Binder design against a TPM domain-containing protein

The site on this Bacteroidota TPM domain-containing protein poses a mixed chemical problem. A strand edge offers backbone hydrogen bonds, while the flanking helices set hydrophobic side chains among acidic and basic ones, so a partner must accommodate both.

Target sequence: MAKDSLTEQERKAVIAAIEDAELATSGEIRVHLESHCKGDHLDRAAELFTMLKMHKTELRNGVLFYLALKDHKFAILGDKGINEKVPDHFWEDIRDHMQGLFREGKLAQGLSEGIRMAGEQLKAHFPYQKNDRNELSDDISFGQ

Starting binder sequence: QESSLEQLRRWLRRFIDALKNGPPDDWPAFMIMFNWDDPETPEARAAYEEARAEARAIMRRAQ

Predicted starting complex, target first:
């Protein structure tokens, strides 16, 4: 259901953005898409953060992008490691950028560009080392 | 009626209260959300920024 809200080409573009953003960093980025949010979407997003083990990176540098596509709601969640390094209004700047694109119906572009912005901070503050392990899946997860 | 920024401010308040009582290790340190259909008024933005600044201050003290 939520998977059908993006075309195959759009899903591939978002996956490619995740892979590119993670290329030179130990940080992890995940996207979770669902059609409707059960209950309060902030509570749902916090629940997903735990379920997807975004808090389990060694440097606490996980970032989760959450969308309830038919409810037109979205959230960005950052772990304490990345949050301590970014500028004070960084997350708000990503939100403003993505919101503009979502309002134009550009879901994949908005996601891809938001992911790129997060990836720039991850690369700057958590550069990839040869022995670092990818602790989380790079894929998009889907709910109902 | 209530904007997504006001909803986020209310959620941030709950989050701040949890931080004061010993935050769960598995919680995110930051969350921002919106309903992209909602208009953003200057008043809602200001209320959000105030709550966000309080959350930052509490998290810095907990470090």
């Amino acid at each position: 259901m939520a998977k059908d809200s993006l075309t195959e080409q759009e899903r591939k573009a978002v996956i490619a953005a995740i892979e590119d953003a993670e290329l030179a960093t130990s940080g992890e980025i995940r996207v979770h898409l669902e059609s409707h949010c059960k209950g309060d979407h902030l509570d749902r997003a916090a629940e997903l953060f735990t379920m997807l083990k975004m808090h389990k990176t060694e440097l606490r540098n996980g970032v989760l992008f959450y969308l309830a596509l038919k409810d037109h709601k979205f959230a960005i969640l950052g772990d304490k490691g990345i949050n301590e390094k970014v500028p004070d209004h960084f997350w708000e700047d990503i939100r403003d950028h993505m919101q503009g694109l979502f309002r134009e119906g550009k879901l994949a572009q908005g996601l891809s560009e938001g992911i790129r912005m997060a990836g720039e901070q991850l690369k700057a503050h958590f550069p990839y080392q040869k022995n670092d392990r990818n602790e989380l899946s790079d894929d998009i997860s889907f709910g109902q | 009626q209530e904007s997504s920024l006001e909803q986020l401010r209310r959620w941030l308040r709950r989050f701040i209260d949890a931080l004061k009582n010993g935050p769960p290790d598995d919680w995110p340190a930051f969350m921002i959300m919106f309903n992209w259909d909602d208009p953003e008024t200057p008043e809602a933005r200001a209320a959000y920024e105030e709550a966000r600044a309080e959350a930052r201050a509490i998290m810095r003290r907990a470090q």

This 63-residue minibinder lays one strand along that edge, with loops and two helices adding contacts. All structures and binding effects here are computed, and none is measured. Each trial modifies the parent sequence, meaning the best design so far.

1. Arg14Lys, Phe30Arg and Arg56Glu alter the binder's first helix, strand and second helix. Arg14 forms a salt bridge with target Asp43, Phe30 lies against target Trp91, and Arg56 touches target Asp88. In the prediction, the set seems to hurt binding. No reliable complex emerges. Lost aromatic packing and an acid beside Asp88 are plausible causes, but cannot be separated.

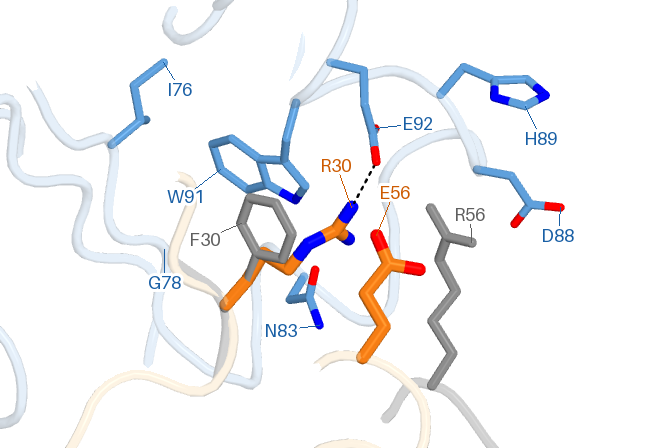
Phe30Arg and Arg56Glu near target Trp91 and Asp88, with old side chains gray, new ones orange and target residues blue. The close-ups each come from a single predicted structure, whose polar contacts are dashed; the text counts only contacts that most of the models share.

2. Pro39Leu, Arg45Glu and Arg52Lys come together. Loop residue Pro39 grazes target Arg103. In the second helix, Arg45 pairs with target Asp96 near target Arg95, and Arg52 with target Glu92. Predicted recognition of the target is intact. Glu45 switches to Arg95, Lys52 keeps the Glu92 bridge, and Leu39 stays marginal. This mixed-charge patch apparently accepts either sign at position 45.

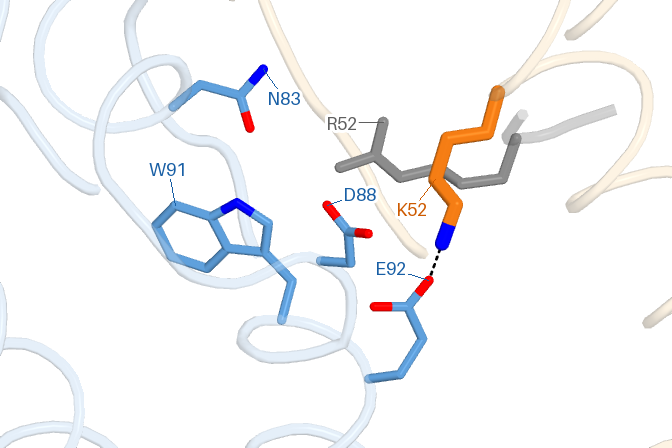
Arg52Lys with target Asp88, Trp91 and Glu92.

3. Asp26Asn neutralizes a binder loop residue that rests against target Thr50 and His55. The computed verdict is an equivalent binder, so the parent sequence stands. Asn26 touches both residues and hydrogen-bonds to Thr50, suggesting that the charge is dispensable.

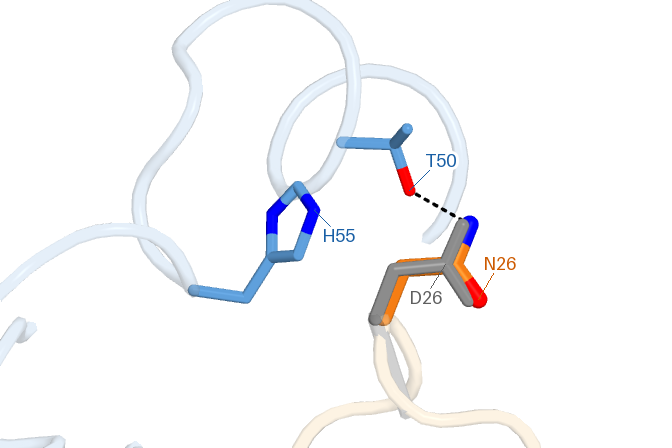
Asp26Asn with target Thr50 and His55.

4. Arg14Pro and Asp25Glu change two salt-bridging residues, Arg14 facing target Asp43 and loop residue Asp25 facing target Arg60. The pair is expected to weaken binding greatly. The model finds no dependable placement. Proline lacks a backbone NH and may disrupt the first helix, though the longer acid could also contribute.

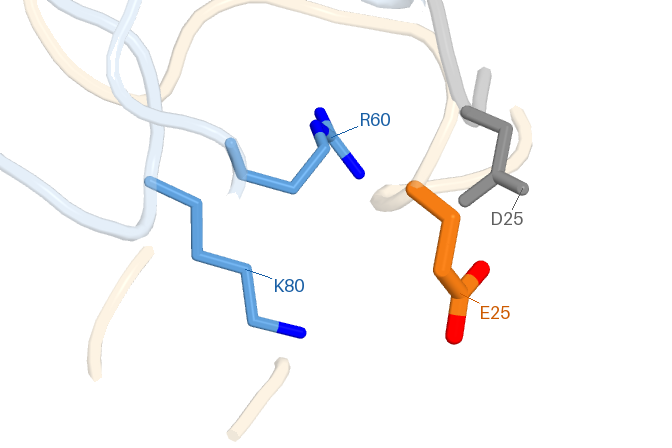
Asp25Glu with target Arg60 and Lys80.

5. Arg14Leu, Tyr48Lys and Arg56Ile replace helical residues that contact target Asp43, Glu92 and Asp88, respectively. With these three, predicted binding gets much worse. The complex is too uncertain for contacts to be read. Removing two arginines that face acids may be costly, but neither is tested alone.

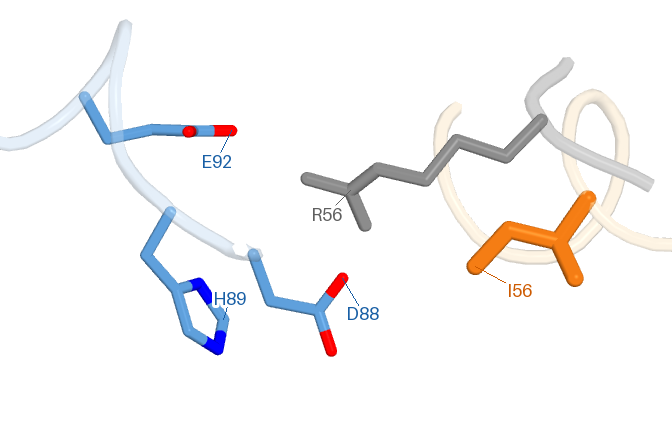
Arg56Ile with target Asp88, His89 and Glu92.

6. Leu5Asp, in the first helix, accompanies Pro39Leu. The old residues only brush target Arg95 and Arg103, respectively. In the model, these replacements seem not to matter for binding and are not retained. Asp5 has no persistent partner, while Leu39 settles against Arg103. Both positions are probably peripheral.

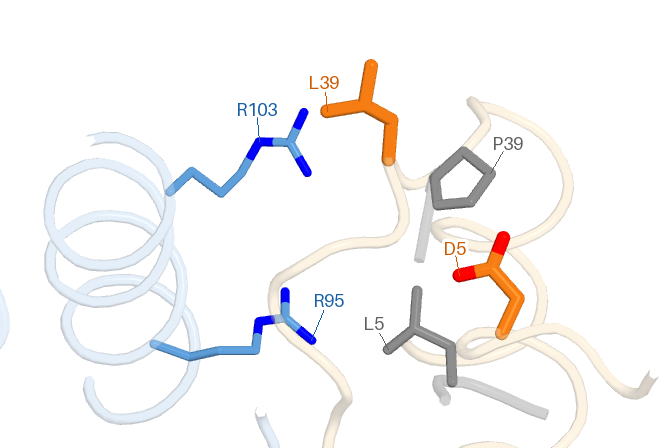
Pro39Leu and Leu5Asp with target Arg95 and Arg103.

7. Glu40Ile changes a binder loop residue that bridges to target Arg95 but also lies near the like charge of target Asp96. Predicted recognition is better, and this variant becomes the parent sequence. Ile40 lies against target Arg95, Asp96 and Gln99. Relieving repulsion and covering the aliphatic parts of these side chains probably outweighs losing an exposed salt bridge.

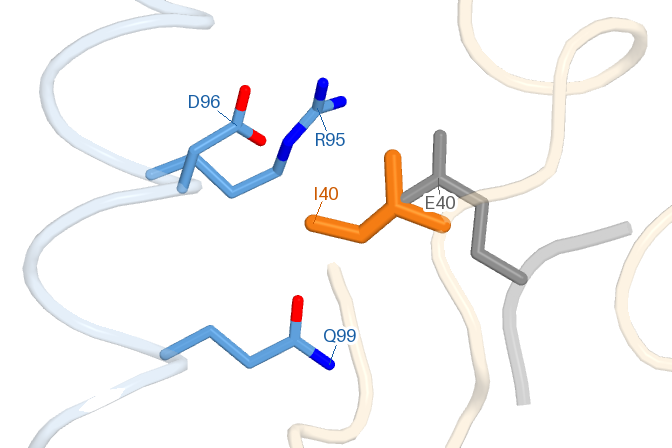
Glu40Ile with target Arg95, Asp96 and Gln99.

8. Phe34Trp enlarges a strand residue that pairs its backbone with target Phe74 and touches that residue, Arg95 and Gln99. The variant is modelled as an equivalent binder and is set aside. Trp34 keeps these contacts except Gln99. The larger ring seems to fit without adding anything.

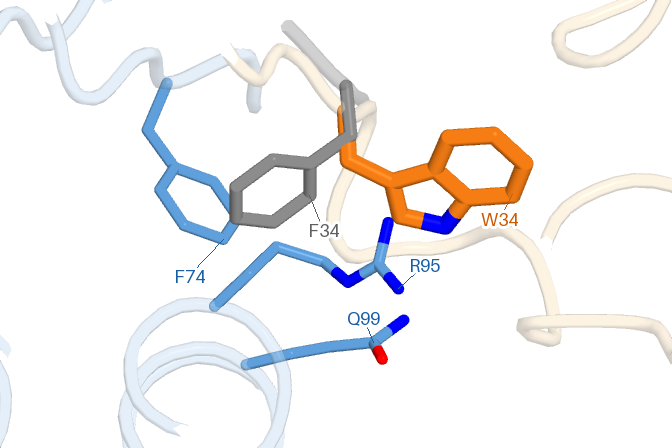
Phe34Trp with target Phe74, Arg95 and Gln99.

9. Met31Arg puts a charge on the strand, where methionine nestles against target Leu42 and Leu77. It is expected to weaken binding severely. Arg31 touches target Ala46 and Leu77 but loses Leu42. Burying a guanidinium group in this hydrophobic patch probably carries a heavy desolvation cost.

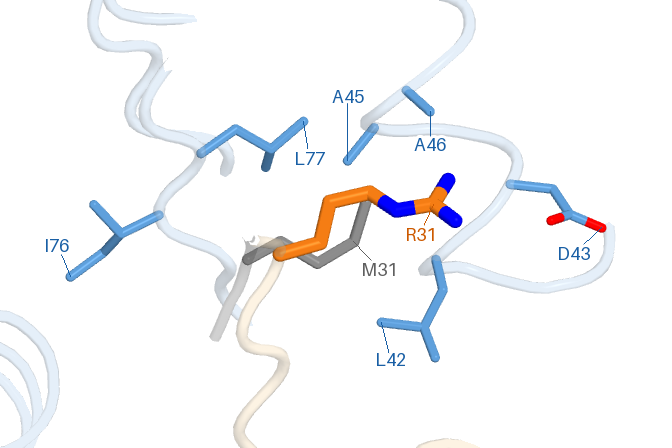
Met31Arg with target Leu42, Ala46 and Leu77.

10. Met31Phe offers the same two target leucines an aromatic ring in place of methionine. Here predicted binding gets worse, though less so than with arginine. Phe31 keeps both contacts, while binder Met33 loses target Leu42. Hydrophobicity alone seems insufficient, and methionine's flexible chain may fit better than a rigid ring.

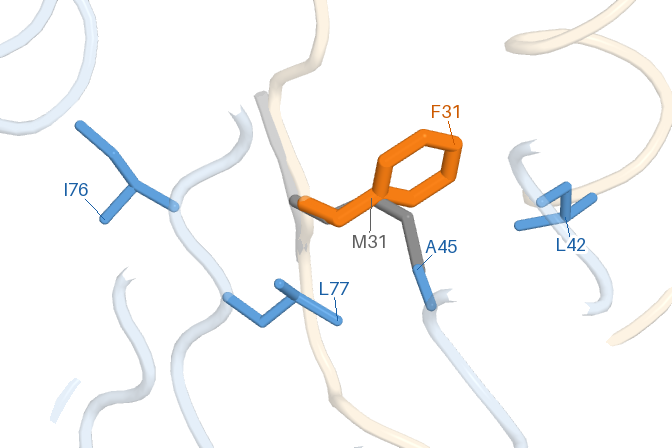
Met31Phe with target Leu42 and Leu77.

11. Ile32Val removes one carbon from a strand residue that pairs with target Ile76 and rests on target Trp91, Glu92 and Arg95. The calculation suggests that it hurts binding badly. Val32 keeps the pairing and loses only Glu92 among its own partners. Poorer filling is possible, but the contacts hardly explain so large an effect.

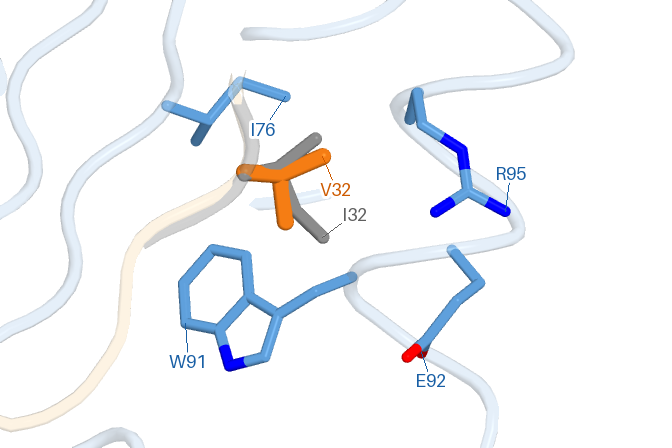
Ile32Val with target Ile76, Trp91, Glu92 and Arg95.

12. Phe15Tyr, Ala29Pro and Asp38Lys are combined. Phe15, in the first helix, touches target Leu42. Ala29, just before the strand, pairs with target Gly78 and touches target Lys80 and Asn83, while the Asp38 backbone bonds to target Gln99. Computed recognition is better, and all three enter the parent sequence. Tyr15 grazes Asn83 and Lys38 keeps the backbone bond. Pro29 gives up the Gly78 pairing and lies on target Phe49 and Leu77, while binder Trp27 gains target Arg60 and Lys80. A reseated loop may explain the gain, although no single replacement can take the credit.

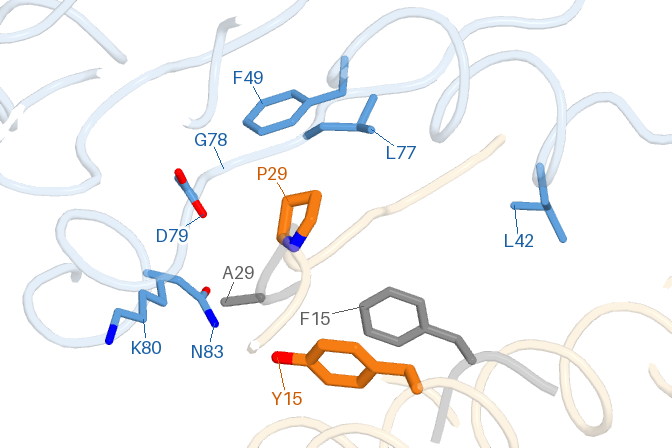
Ala29Pro and Phe15Tyr with target Leu42, Phe49, Leu77 and Asn83.

13. Ile32Val returns with Trp36Tyr and Arg56Thr. Ile32 rests on target Trp91 and Glu92, and Arg56 bridges to target Asp88. Loop residue Trp36 fills a pocket including target Leu67, His72, Phe74 and Phe102. The predicted verdict is an impaired binder. Tyr36 bonds to the target Leu69 backbone but no longer reaches Leu67, and Thr56 has no lasting contact. Val32 keeps Glu92 this time and, given trial 11, could account for the decline by itself.

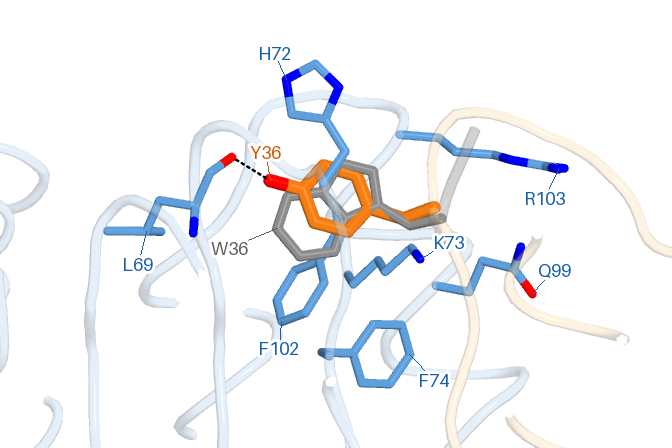
Trp36Tyr with target Leu69, His72, Phe74 and Phe102.

14. Ile32Val now joins Phe34Tyr and Asp37Pro. Ile32 lies on target Trp91 and Glu92, Phe34 on target Phe74 and Arg95, and loop residue Asp37 hydrogen-bonds to target His72 and Arg103. The combination is expected to weaken binding sharply. No credible complex results. Valine is already suspect, so the effects of the added hydroxyl and the proline remain unknown.

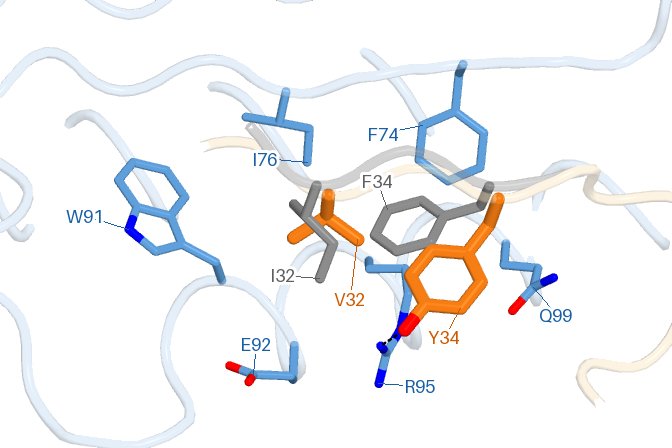
Phe34Tyr and Ile32Val with target Phe74, Trp91 and Arg95.

15. Pro29His replaces the binder ring that sits on target Phe49 and Leu77. With histidine, modelled binding gets far worse. His29 restores the backbone pairing with target Gly78 and touches target Lys80, much as alanine did, but leaves the hydrophobic pair. In this parent sequence, proline's packing or rigidity appears to be worth more than that hydrogen bond.

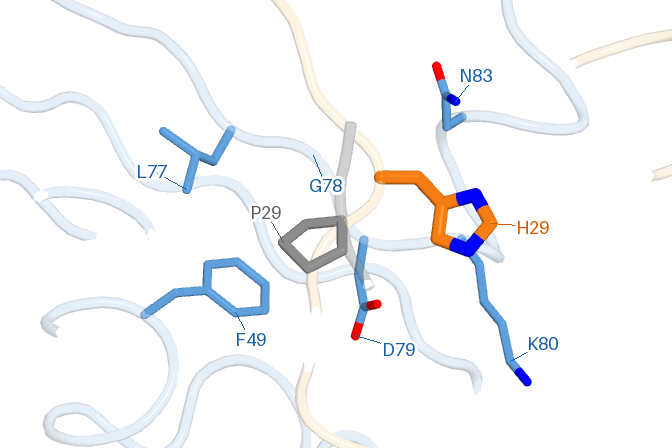
Pro29His with target Phe49, Leu77, Gly78 and Lys80.

16. Met33Gly and Phe34Trp alter adjacent strand residues. Met33 touches target His41, Leu42, Tyr66, Phe74 and Ala75, and Phe34 lies on target Phe74 and Arg95. The pair seems to help predicted binding and is carried forward. Gly33 makes only glancing contacts, and Trp34 keeps just the backbone pairing. In the binder's first helix, Gln7 gains target Asp40 and Arg10 bridges to target Asp43. Removing methionine may let that helix settle closer. Phe34Trp alone was neutral in an earlier parent sequence, which points to glycine or the combination, but glycine is never tested alone.

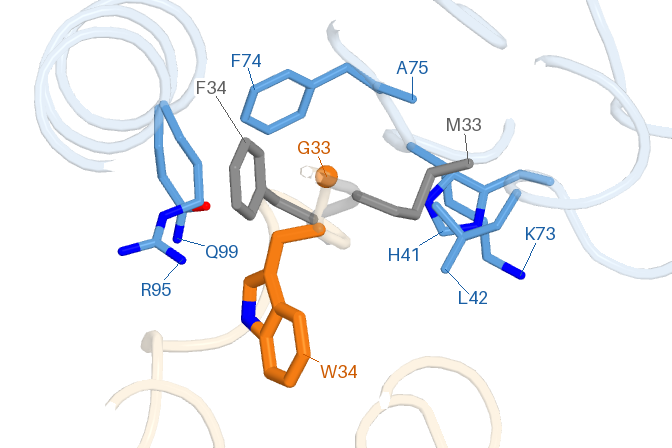
Met33Gly and Phe34Trp with target His41, Leu42, Phe74 and Ala75.

The trial 16 design is the best overall, with a confidently modelled interface and far better predicted binding than the start. It carries Phe15Tyr, Ala29Pro, Met33Gly, Phe34Trp, Asp38Lys and Glu40Ile.

Final binder sequence: QESSLEQLRRWLRRYIDALKNGPPDDWPPFMIGWNWDKPITPEARAAYEEARAEARAIMRRAQ

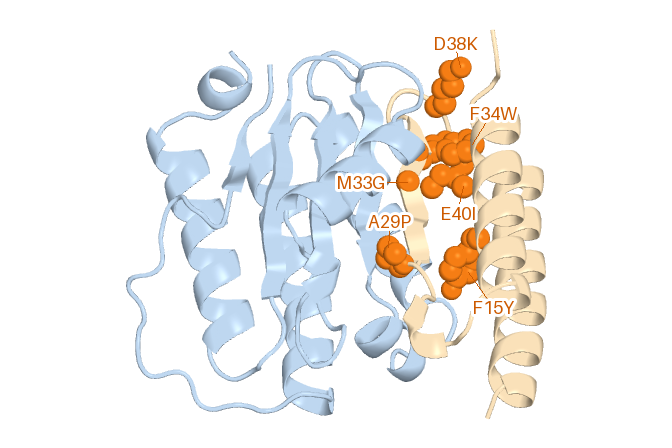
The final complex, with the target pale blue, the binder pale orange and side chains that differ from the start as orange spheres.

The predictions favor a binder whose residues 30, 32 and 34 pair with the backbone of target Gly78, Ile76 and Phe74, supported by closely fitted hydrophobic side chains. These are proline at 29 against target Phe49 and Leu77, flexible methionine at 31 between target Leu42 and Leu77, and isoleucine at 32 over target Trp91. Isoleucine is preferred to glutamate at 40, beside target Arg95 and Asp96, and glycine at 33 is favored when accompanied by tryptophan at 34.

Binder Phe30 on target Trp91, Trp36 in the pocket by target Phe102, and Arg14 and Arg56 facing target Asp43 and Asp88 also seem worth keeping, although they are changed only in combinations. Binder positions 5, 26, 39, 45 and 52 appear tolerant of the replacements tried. The predictions argue against histidine at 29, arginine or phenylalanine at 31, and valine at 32.